# Reading a nanobody interface on desulfoferrodoxin, one swap at a time

The surface in question is a strand-rich face of desulfoferrodoxin, with a greasy center, acidic patches around it and the end of the protein chain along one edge. The target is an iron protein that helps anaerobic bacteria dispose of superoxide. The binder is a nanobody, a single antibody domain that reaches its target mainly through three loops, CDR1, CDR2 and CDR3.

Target sequence: MAKFYRCKECGNIVGLVNEGGGTLTCCGSAMEELIPNTQEGVATEKHIPLVHEENGKVYVQVGAVLHPMVEDHYIEWVYLLTDQGAQRKILKPGMEPKVVFQIAENEVVLEVLAYCNKHGLWAAKLD

Starting binder: EVQLVESGGGLVQPGGSLRLSCAASGRTDGIVYLGWFRQAPGKGRELVASIIVSTKETYYPDSVEGRFTISRDNAKRMVYLQMNSLRAEDTAVYYCAALAIFPGGPSEEYWGQGTQVTVSS

In silico complex, binder last:
Amino acid sequence: MAKFYRCKECGNIVGLVNEGGGTLTCCGSAMEELIPNTQEGVATEKHIPLVHEENGKVYVQVGAVLHPMVEDHYIEWVYLLTDQGAQRKILKPGMEPKVVFQIAENEVVLEVLAYCNKHGLWAAKLD
Amino acid sequence: EVQLVESGGGLVQPGGSLRLSCAASGRTDGIVYLGWFRQAPGKGRELVASIIVSTKETYYPDSVEGRFTISRDNAKRMVYLQMNSLRAEDTAVYYCAALAIFPGGPSEEYWGQGTQVTVSS
Repeated sequence: MAKFYRCKECGNIVGLVNEGGGTLTCCGSAMEELIPNTQEGVATEKHIPLVHEENGKVYVQVGAVLHPMVEDHYIEWVYLLTDQGAQRKILKPGMEPKVVFQIAENEVVLEVLAYCNKHGLWAAKLD
Repeated sequence: EVQLVESGGGLVQPGGSLRLSCAASGRTDGIVYLGWFRQAPGKGRELVASIIVSTKETYYPDSVEGRFTISRDNAKRMVYLQMNSLRAEDTAVYYCAALAIFPGGPSEEYWGQGTQVTVSS
């Protein structure tokens, strides 16, 4: 499971590589854990990543209705979690909210996450 | 590339039930999102149920939650909408829709031609 934390003061976002159980701090305070899919009153159809895997590639679109990609409201990055590791790809204003990842032949996709600069973290947990 | 054909519409009394079916054919392996939409006369098309293929999570707006259920049978390439406790305001043409992602191209929306549901006493 991928875990991310954000500093309320400076906006730093960190992801845990190894979970050791300690408290993460930044700017003198505990960092806030980003819990995906918990933003109330926000359009889930624009935020939940859609995932298609074909021929060793993972195609991701955010979301069923394309998310805005403008300077003050966009998807900042998409993160792929597999049974063997993780990848992150950056998106910028003006791009389409889409990424493609390459994986190994026996690598299994577990979860895809997207971070919106206004509406936080969103995830598709593959079943 | 993807073809959708709805069936199961008809006339039903208030309080009744109806099950809509949507047969998908063509390149269905790229489908990532499926939904049912409806359009009443003089109104815009509105979503009434959806399912994300990869997570199996479903969504329903408040107007139909608890009464409508989307389901799919991937082996038969079928999508269903079970409609219970039907009301006059559910009268509309119902459409099956799919979003597909294919390598090298943009995502594509596909729509069926619709099936009429009429709820009348």

Residue numbers simply count along each chain, so they differ from standard antibody numbering. Every structure and every outcome here is a computer prediction, and none has been tested at the bench.

In the starting model, binder residues V32, Y33 and I52 cover target residues I48, L50, H52 and A64. CDR2 residues S54, T55 and K56 meet the target's tail at A124, L126 and D127. In CDR3, L99 lies against A64, P103 meets E54 and Y59, and S107 hydrogen-bonds to Q61. Each step swaps one or two binder residues in the best design so far, called the reference.

## Step 1: T to Y at position 55, K to Y at position 56

Both residues sit in CDR2. In the reference, T55 rests on target A124 and K56 lies against D127. With both tyrosines in place, the binder likely ranks far below the reference, which stays as it was. Neither new side chain is placed with confidence, so the model offers no clear contact to explain the drop. Two bulky rings side by side may be hard to fit here, but the pair can't be separated.

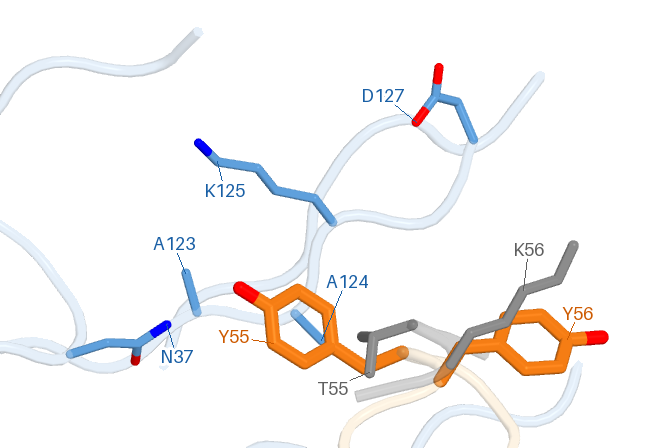
T55Y and K56Y on the binder, with target residues N37, A123, A124, K125 and D127; old side chains are gray, new ones orange and target residues blue. These views use one predicted model apiece and draw its polar contacts as dashes; the description keeps to bonds found in a majority of the models.

## Step 2: S to Q at position 54

S54, also in CDR2, touches target L126, and its backbone pairs with the backbone of D127. The interaction made by the S54Q variant is predicted to lose strength against the reference, which is kept. Q54 still touches L126 and its side chain hydrogen-bonds to the backbone of V51, but the backbone pairing with D127 is gone, as is K56's contact with D127. The new bond probably doesn't repay those losses.

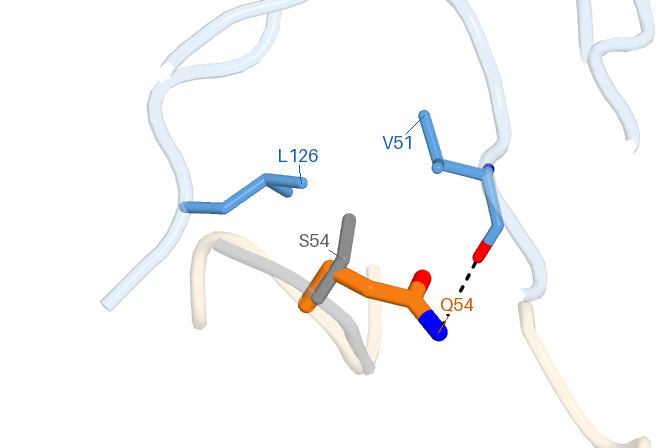
S54Q on the binder, beside target residues V51 and L126.

## Step 3: T to S at position 55

This is a small trim: serine is threonine without its methyl group. T55 sits against target A124. For T55S, the predicted direction of binding is steeply downward, and the reference doesn't change. S55 still touches A124, yet the neighboring S54 loses its backbone bond to D127. The missing methyl may leave this stretch less well packed, though the contacts alone hardly account for so large a fall.

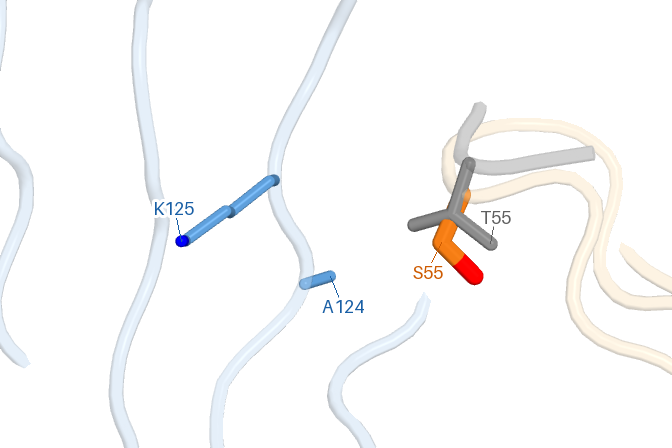
T55S on the binder, with target residues A124 and K125.

## Step 4: G to T at position 30, E to K at position 108

G30 is in CDR1 and only grazes target H52. E108, at the end of CDR3, has no steady contact with the target. Once G30T and E108K are introduced, the binder becomes a tighter one by prediction, and this design is the new reference. T30 now rests properly on H52, while K108 still has no steady partner. The added side chain at position 30 is the visible gain, but the two swaps came together and share the credit.

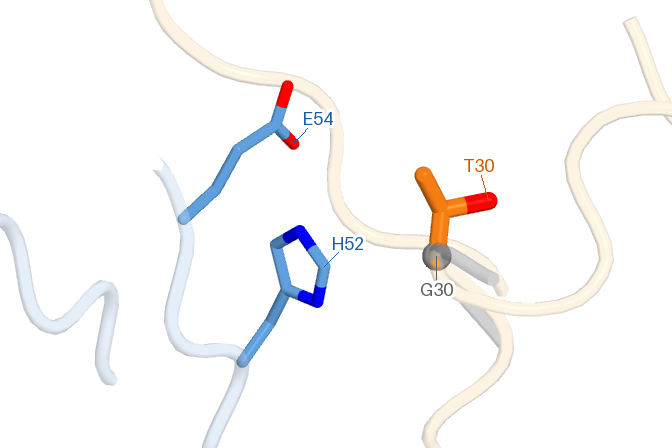
G30T on the binder, near target residues H52 and E54.

## Step 5: L to V at position 99

L99, in CDR3, lies against target A64. Valine is also greasy but slightly smaller. Benchmarked against the reference, the L99V variant is predicted to rank about equally, so the reference stays. V99 keeps the contact with A64, while T30 loses its hold on H52. A modest greasy side chain seems to be enough at this spot.

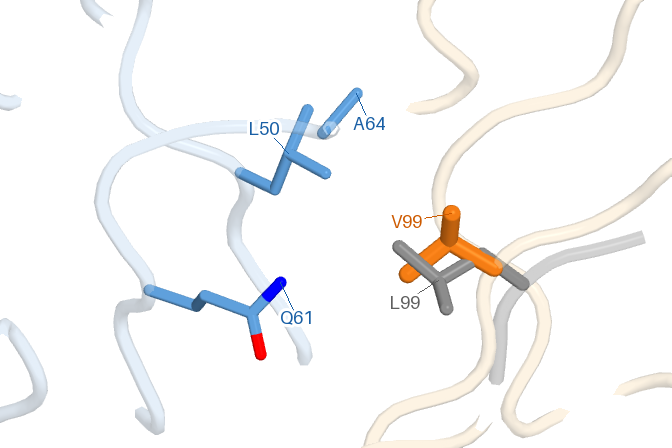
L99V on the binder, with target residues L50, Q61 and A64.

## Step 6: I to S at position 101

I101, in the middle of CDR3, packs against target H52 and Y59. With I101S, the binder likely ranks far below the reference, which is carried on unchanged. S101 has no confident placement in the model. Serine is small and polar, so it probably can't replace the greasy contact that isoleucine makes with those two rings.

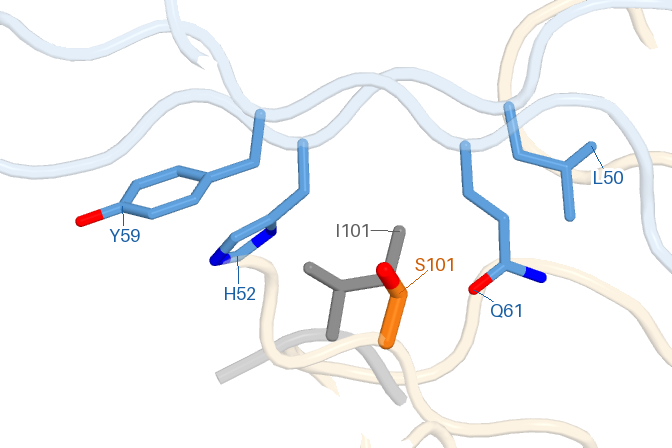
I101S on the binder, facing target residues L50, H52, Y59 and Q61.

## Step 7: Y to T at position 33

Y33, in CDR1, rests on target A64. Threonine gives up the aromatic ring and most of the bulk. The interaction made by the Y33T variant is predicted to keep roughly the strength of the reference, and the reference stays. T33 touches L50 instead of A64, and I101 picks up a contact with Q61. The tyrosine ring apparently contributes little that a smaller side chain can't match.

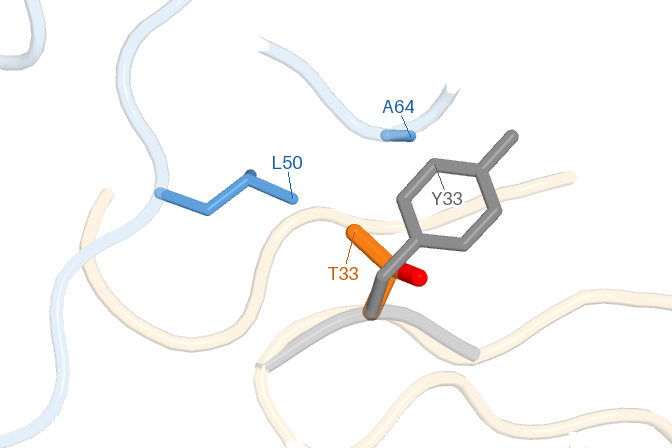
Y33T on the binder, with target residues L50 and A64.

## Step 8: R to K at position 27, P to T at position 103

R27, near CDR1, forms a salt bridge with target E54. P103, in CDR3, packs on E54 and Y59. For R27K with P103T, predicted binding goes sharply downward, and the reference holds. K27 finds no steady contact despite keeping its positive charge. T103 gains a hydrogen bond to E54 and still touches Y59, but D29 loses its backbone bond to H52. The lost salt bridge is a plausible cause, though the pair can't be untangled.

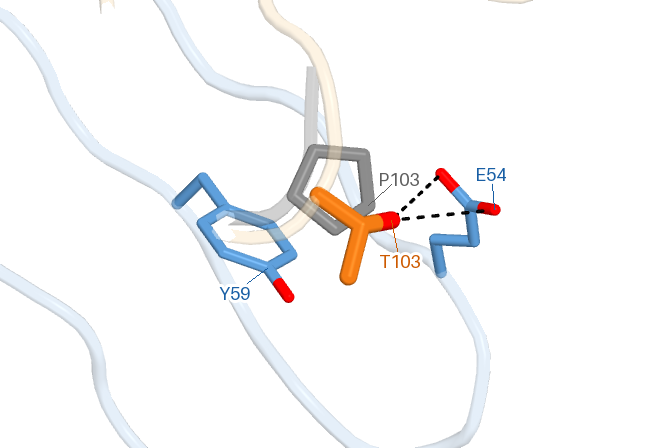
P103T on the binder, next to target residues E54 and Y59.

## Step 9: L to F at position 99

Position 99 returns, this time with a larger, aromatic side chain in place of the leucine on target A64. Once L99F is introduced, the binder becomes a much weaker one in the prediction, and the reference is retained. F99 still touches A64, so the contacts don't explain the fall. Crowding by the bigger ring is one possibility.

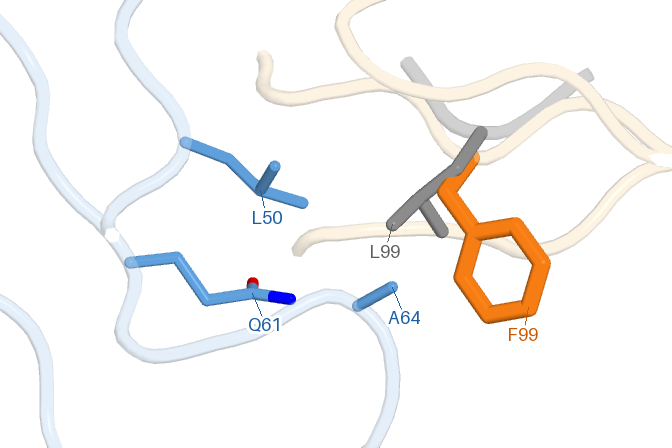
L99F on the binder, with target residues L50, Q61 and A64.

## Step 10: S to T at position 54

S54 still touches target L126 and pairs through its backbone with D127. Threonine adds one methyl group. Benchmarked against the reference, the S54T variant is predicted to rank lower, and the reference stays. T54 only grazes V51, K125, L126 and D127, and the backbone bond is lost. Even a little extra bulk may disturb the close approach here.

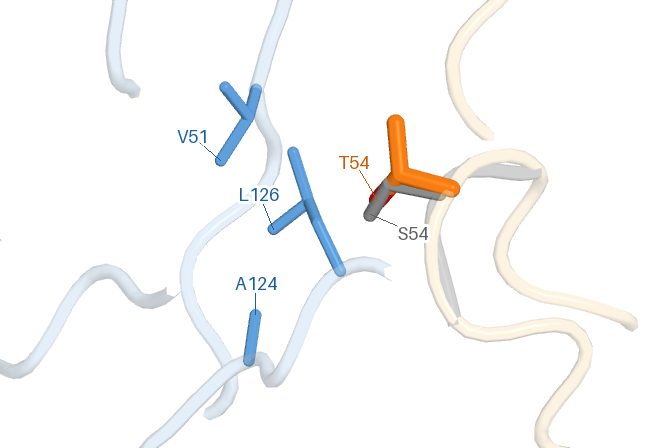
S54T on the binder, with target residues V51, A124 and L126.

## Step 11: K to I at position 56

In the current reference, K56 both touches target D127 and forms a salt bridge with it. Isoleucine has similar reach but no charge. With K56I, the binder likely ranks below the reference, which remains in place. I56 still lies against D127, but the salt bridge is gone, and an uncharged side chain is probably a poorer match for an acid.

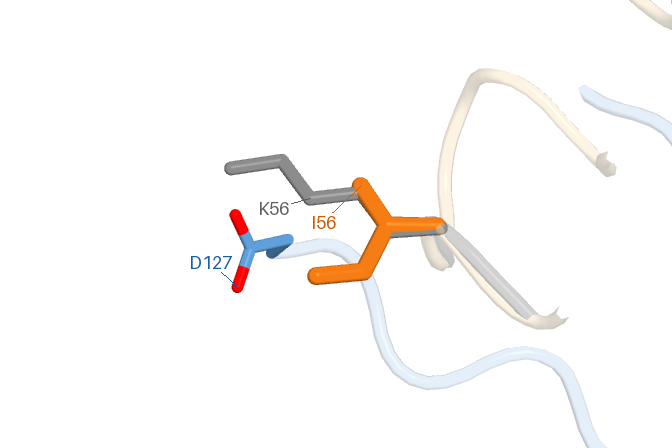
K56I on the binder, beside target residue D127.

## Step 12: Y to K at position 33

Y33 rests on target A64, with the acidic E45 in the same neighborhood. The interaction made by the Y33K variant is predicted to gain strength over the reference, and it becomes the new reference. K33 forms a salt bridge with E45. Nearby, L47 now packs on A43, and E57 hydrogen-bonds to Q39. Pairing a positive charge with E45 is the likely benefit.

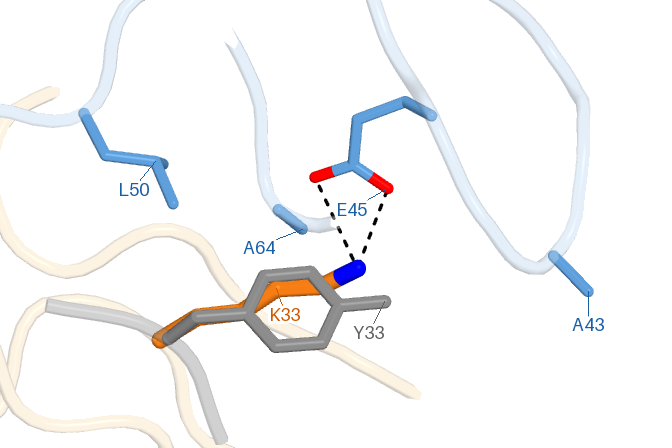
Y33K on the binder, with target residues A43, E45, L50 and A64.

## Step 13: T to G at position 30, K to Y at position 33

This step puts the original residues back at both CDR1 positions. T30 rests on target H52, and K33 holds E45 through a salt bridge. For T30G with K33Y, predicted binding heads steeply downward, so the reference keeps both residues. G30 barely reaches H52, and Y33 returns to L50 and A64. The salt bridges from K33 to E45 and from R27 to E54 both disappear, which fits a loss of charge pairing, though the two swaps share the blame.

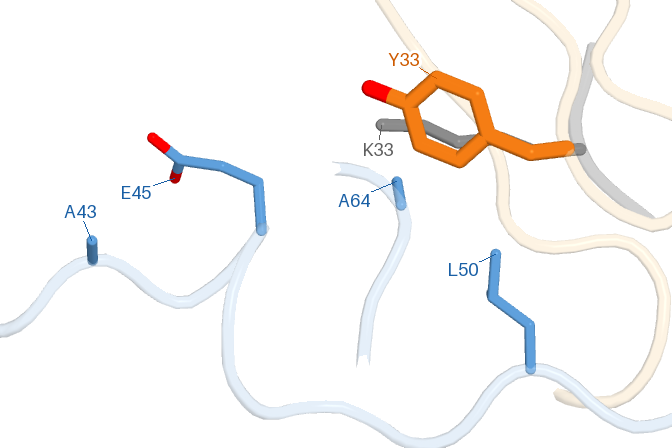
K33Y on the binder, with target residues A43, E45, L50 and A64.

## Step 14: S to Q at position 54

The swap from step 2 is repeated in the newer reference, where S54 has the same contacts with target L126 and D127. Once S54Q is introduced, the binder becomes neither clearly tighter nor clearly weaker by prediction, and the reference stays. This time Q54 keeps both the touch on L126 and the backbone bond to D127. That suggests the backbone bond matters more than the side chain.

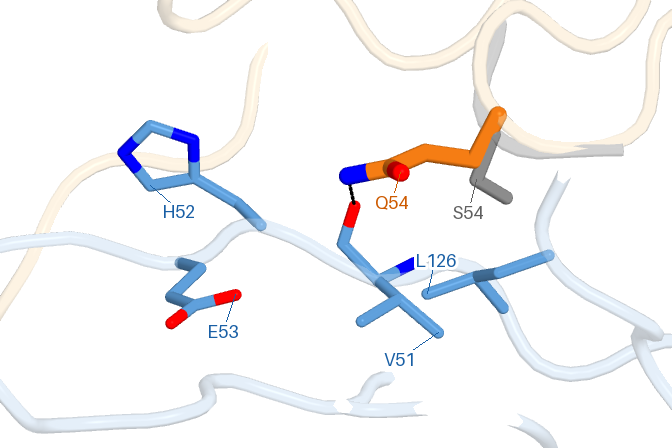
S54Q on the binder, with target residues V51, H52, E53 and L126.

## Step 15: L to F at position 99

Phenylalanine is tried again in the newer reference, where L99 still sits on target A64. Benchmarked against the reference, the L99F variant is predicted to rank lower, and the reference is unchanged. F99 now has no steady contact, and I101 loses its touch on H52. The larger ring again seems a poor fit.

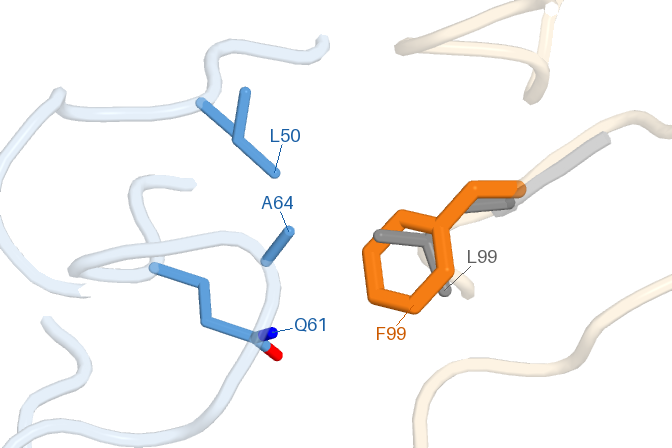
L99F on the binder, with target residues L50, Q61 and A64.

## Step 16: P to D at position 106

P106, late in CDR3, barely brushes target K98. With P106D, the binder likely ranks above the reference and takes its place. D106 itself still only brushes K98, but the backbone of neighboring G105 now hydrogen-bonds to K98, while I101 lets go of Q61. A negative charge close to a lysine is probably welcome, even without a firm contact.

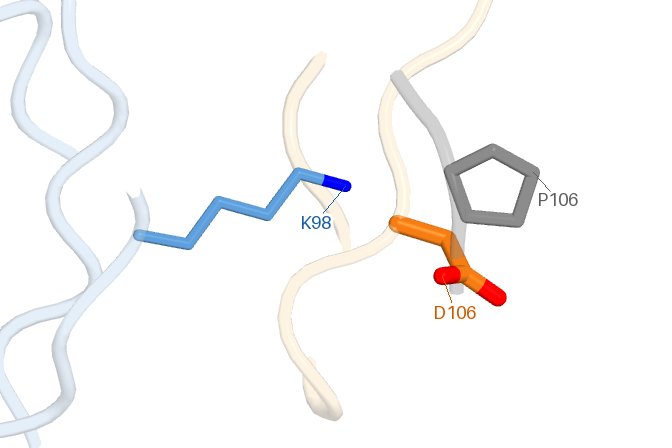
P106D on the binder, near target residue K98.

## Step 17: T to Q at position 55

T55 packs on target A124 and K125. Glutamine is longer and more polar. The interaction made by the T55Q variant is predicted to lose strength against the reference, which stands. Q55 hydrogen-bonds to the backbone of T38 and K125 and still touches A124. Around it, though, S54 loses its backbone bond to D127, K56 its contact with D127, and V32 its contact with H52. The longer side chain may gain its bonds at its neighbors' expense.

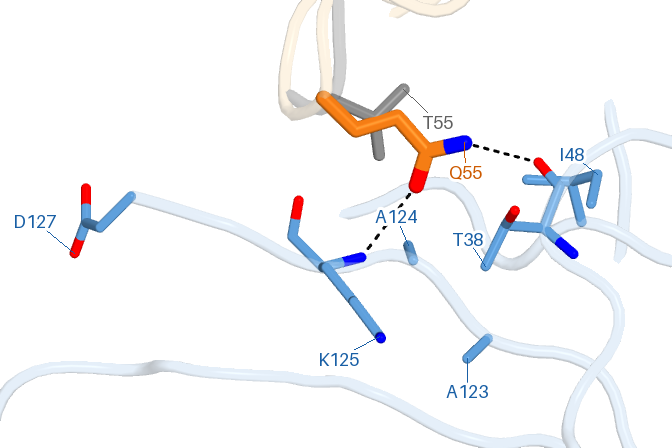
T55Q on the binder, with target residues T38, I48, A123, A124, K125 and D127.

## The design that comes out on top

The best design is the reference left by step 16. It carries G30T, Y33K, P106D and E108K, and is predicted to bind far better than the starting binder.

Final binder: EVQLVESGGGLVQPGGSLRLSCAASGRTDTIVKLGWFRQAPGKGRELVASIIVSTKETYYPDSVEGRFTISRDNAKRMVYLQMNSLRAEDTAVYYCAALAIFPGGDSKEYWGQGTQVTVSS

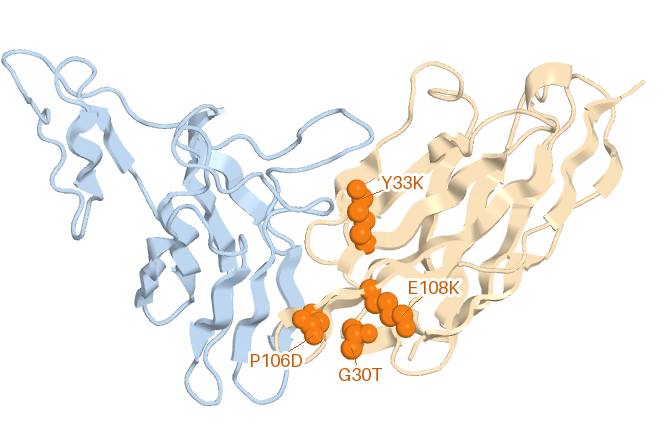
The whole final complex, with the target in pale blue, the binder in pale orange and the side chains that differ from the start as orange spheres.

## What this target wants from a binder

The predictions favor a greasy core ringed by matched charges. At the center, I101 should stay greasy to cover L50 and H52. Position 99 accepts leucine or valine against A64, but phenylalanine fell short both times.

Around that core, charge does the work. Lysine at 33 suits E45 better than tyrosine, while threonine there merely equals tyrosine. Lysine at 56 suits D127 better than isoleucine. Aspartate at 106 sits well near K98. Arginine at 27 pairs with E54 and looks worth keeping, although its lysine swap was tested only alongside a change at P103. Threonine at 30 adds contact with H52, but it was never tested apart from a partner swap.

Along the target's tail, fit matters most. Threonine at 55 outdid serine and glutamine, and also tyrosine when 56 changed with it. At 54, serine is the safe choice: threonine did worse, and glutamine held level only when the backbone bond to D127 survived. The things to avoid are extra bulk at 99, a polar residue at 101, and any CDR2 change that pulls the loop away from D127.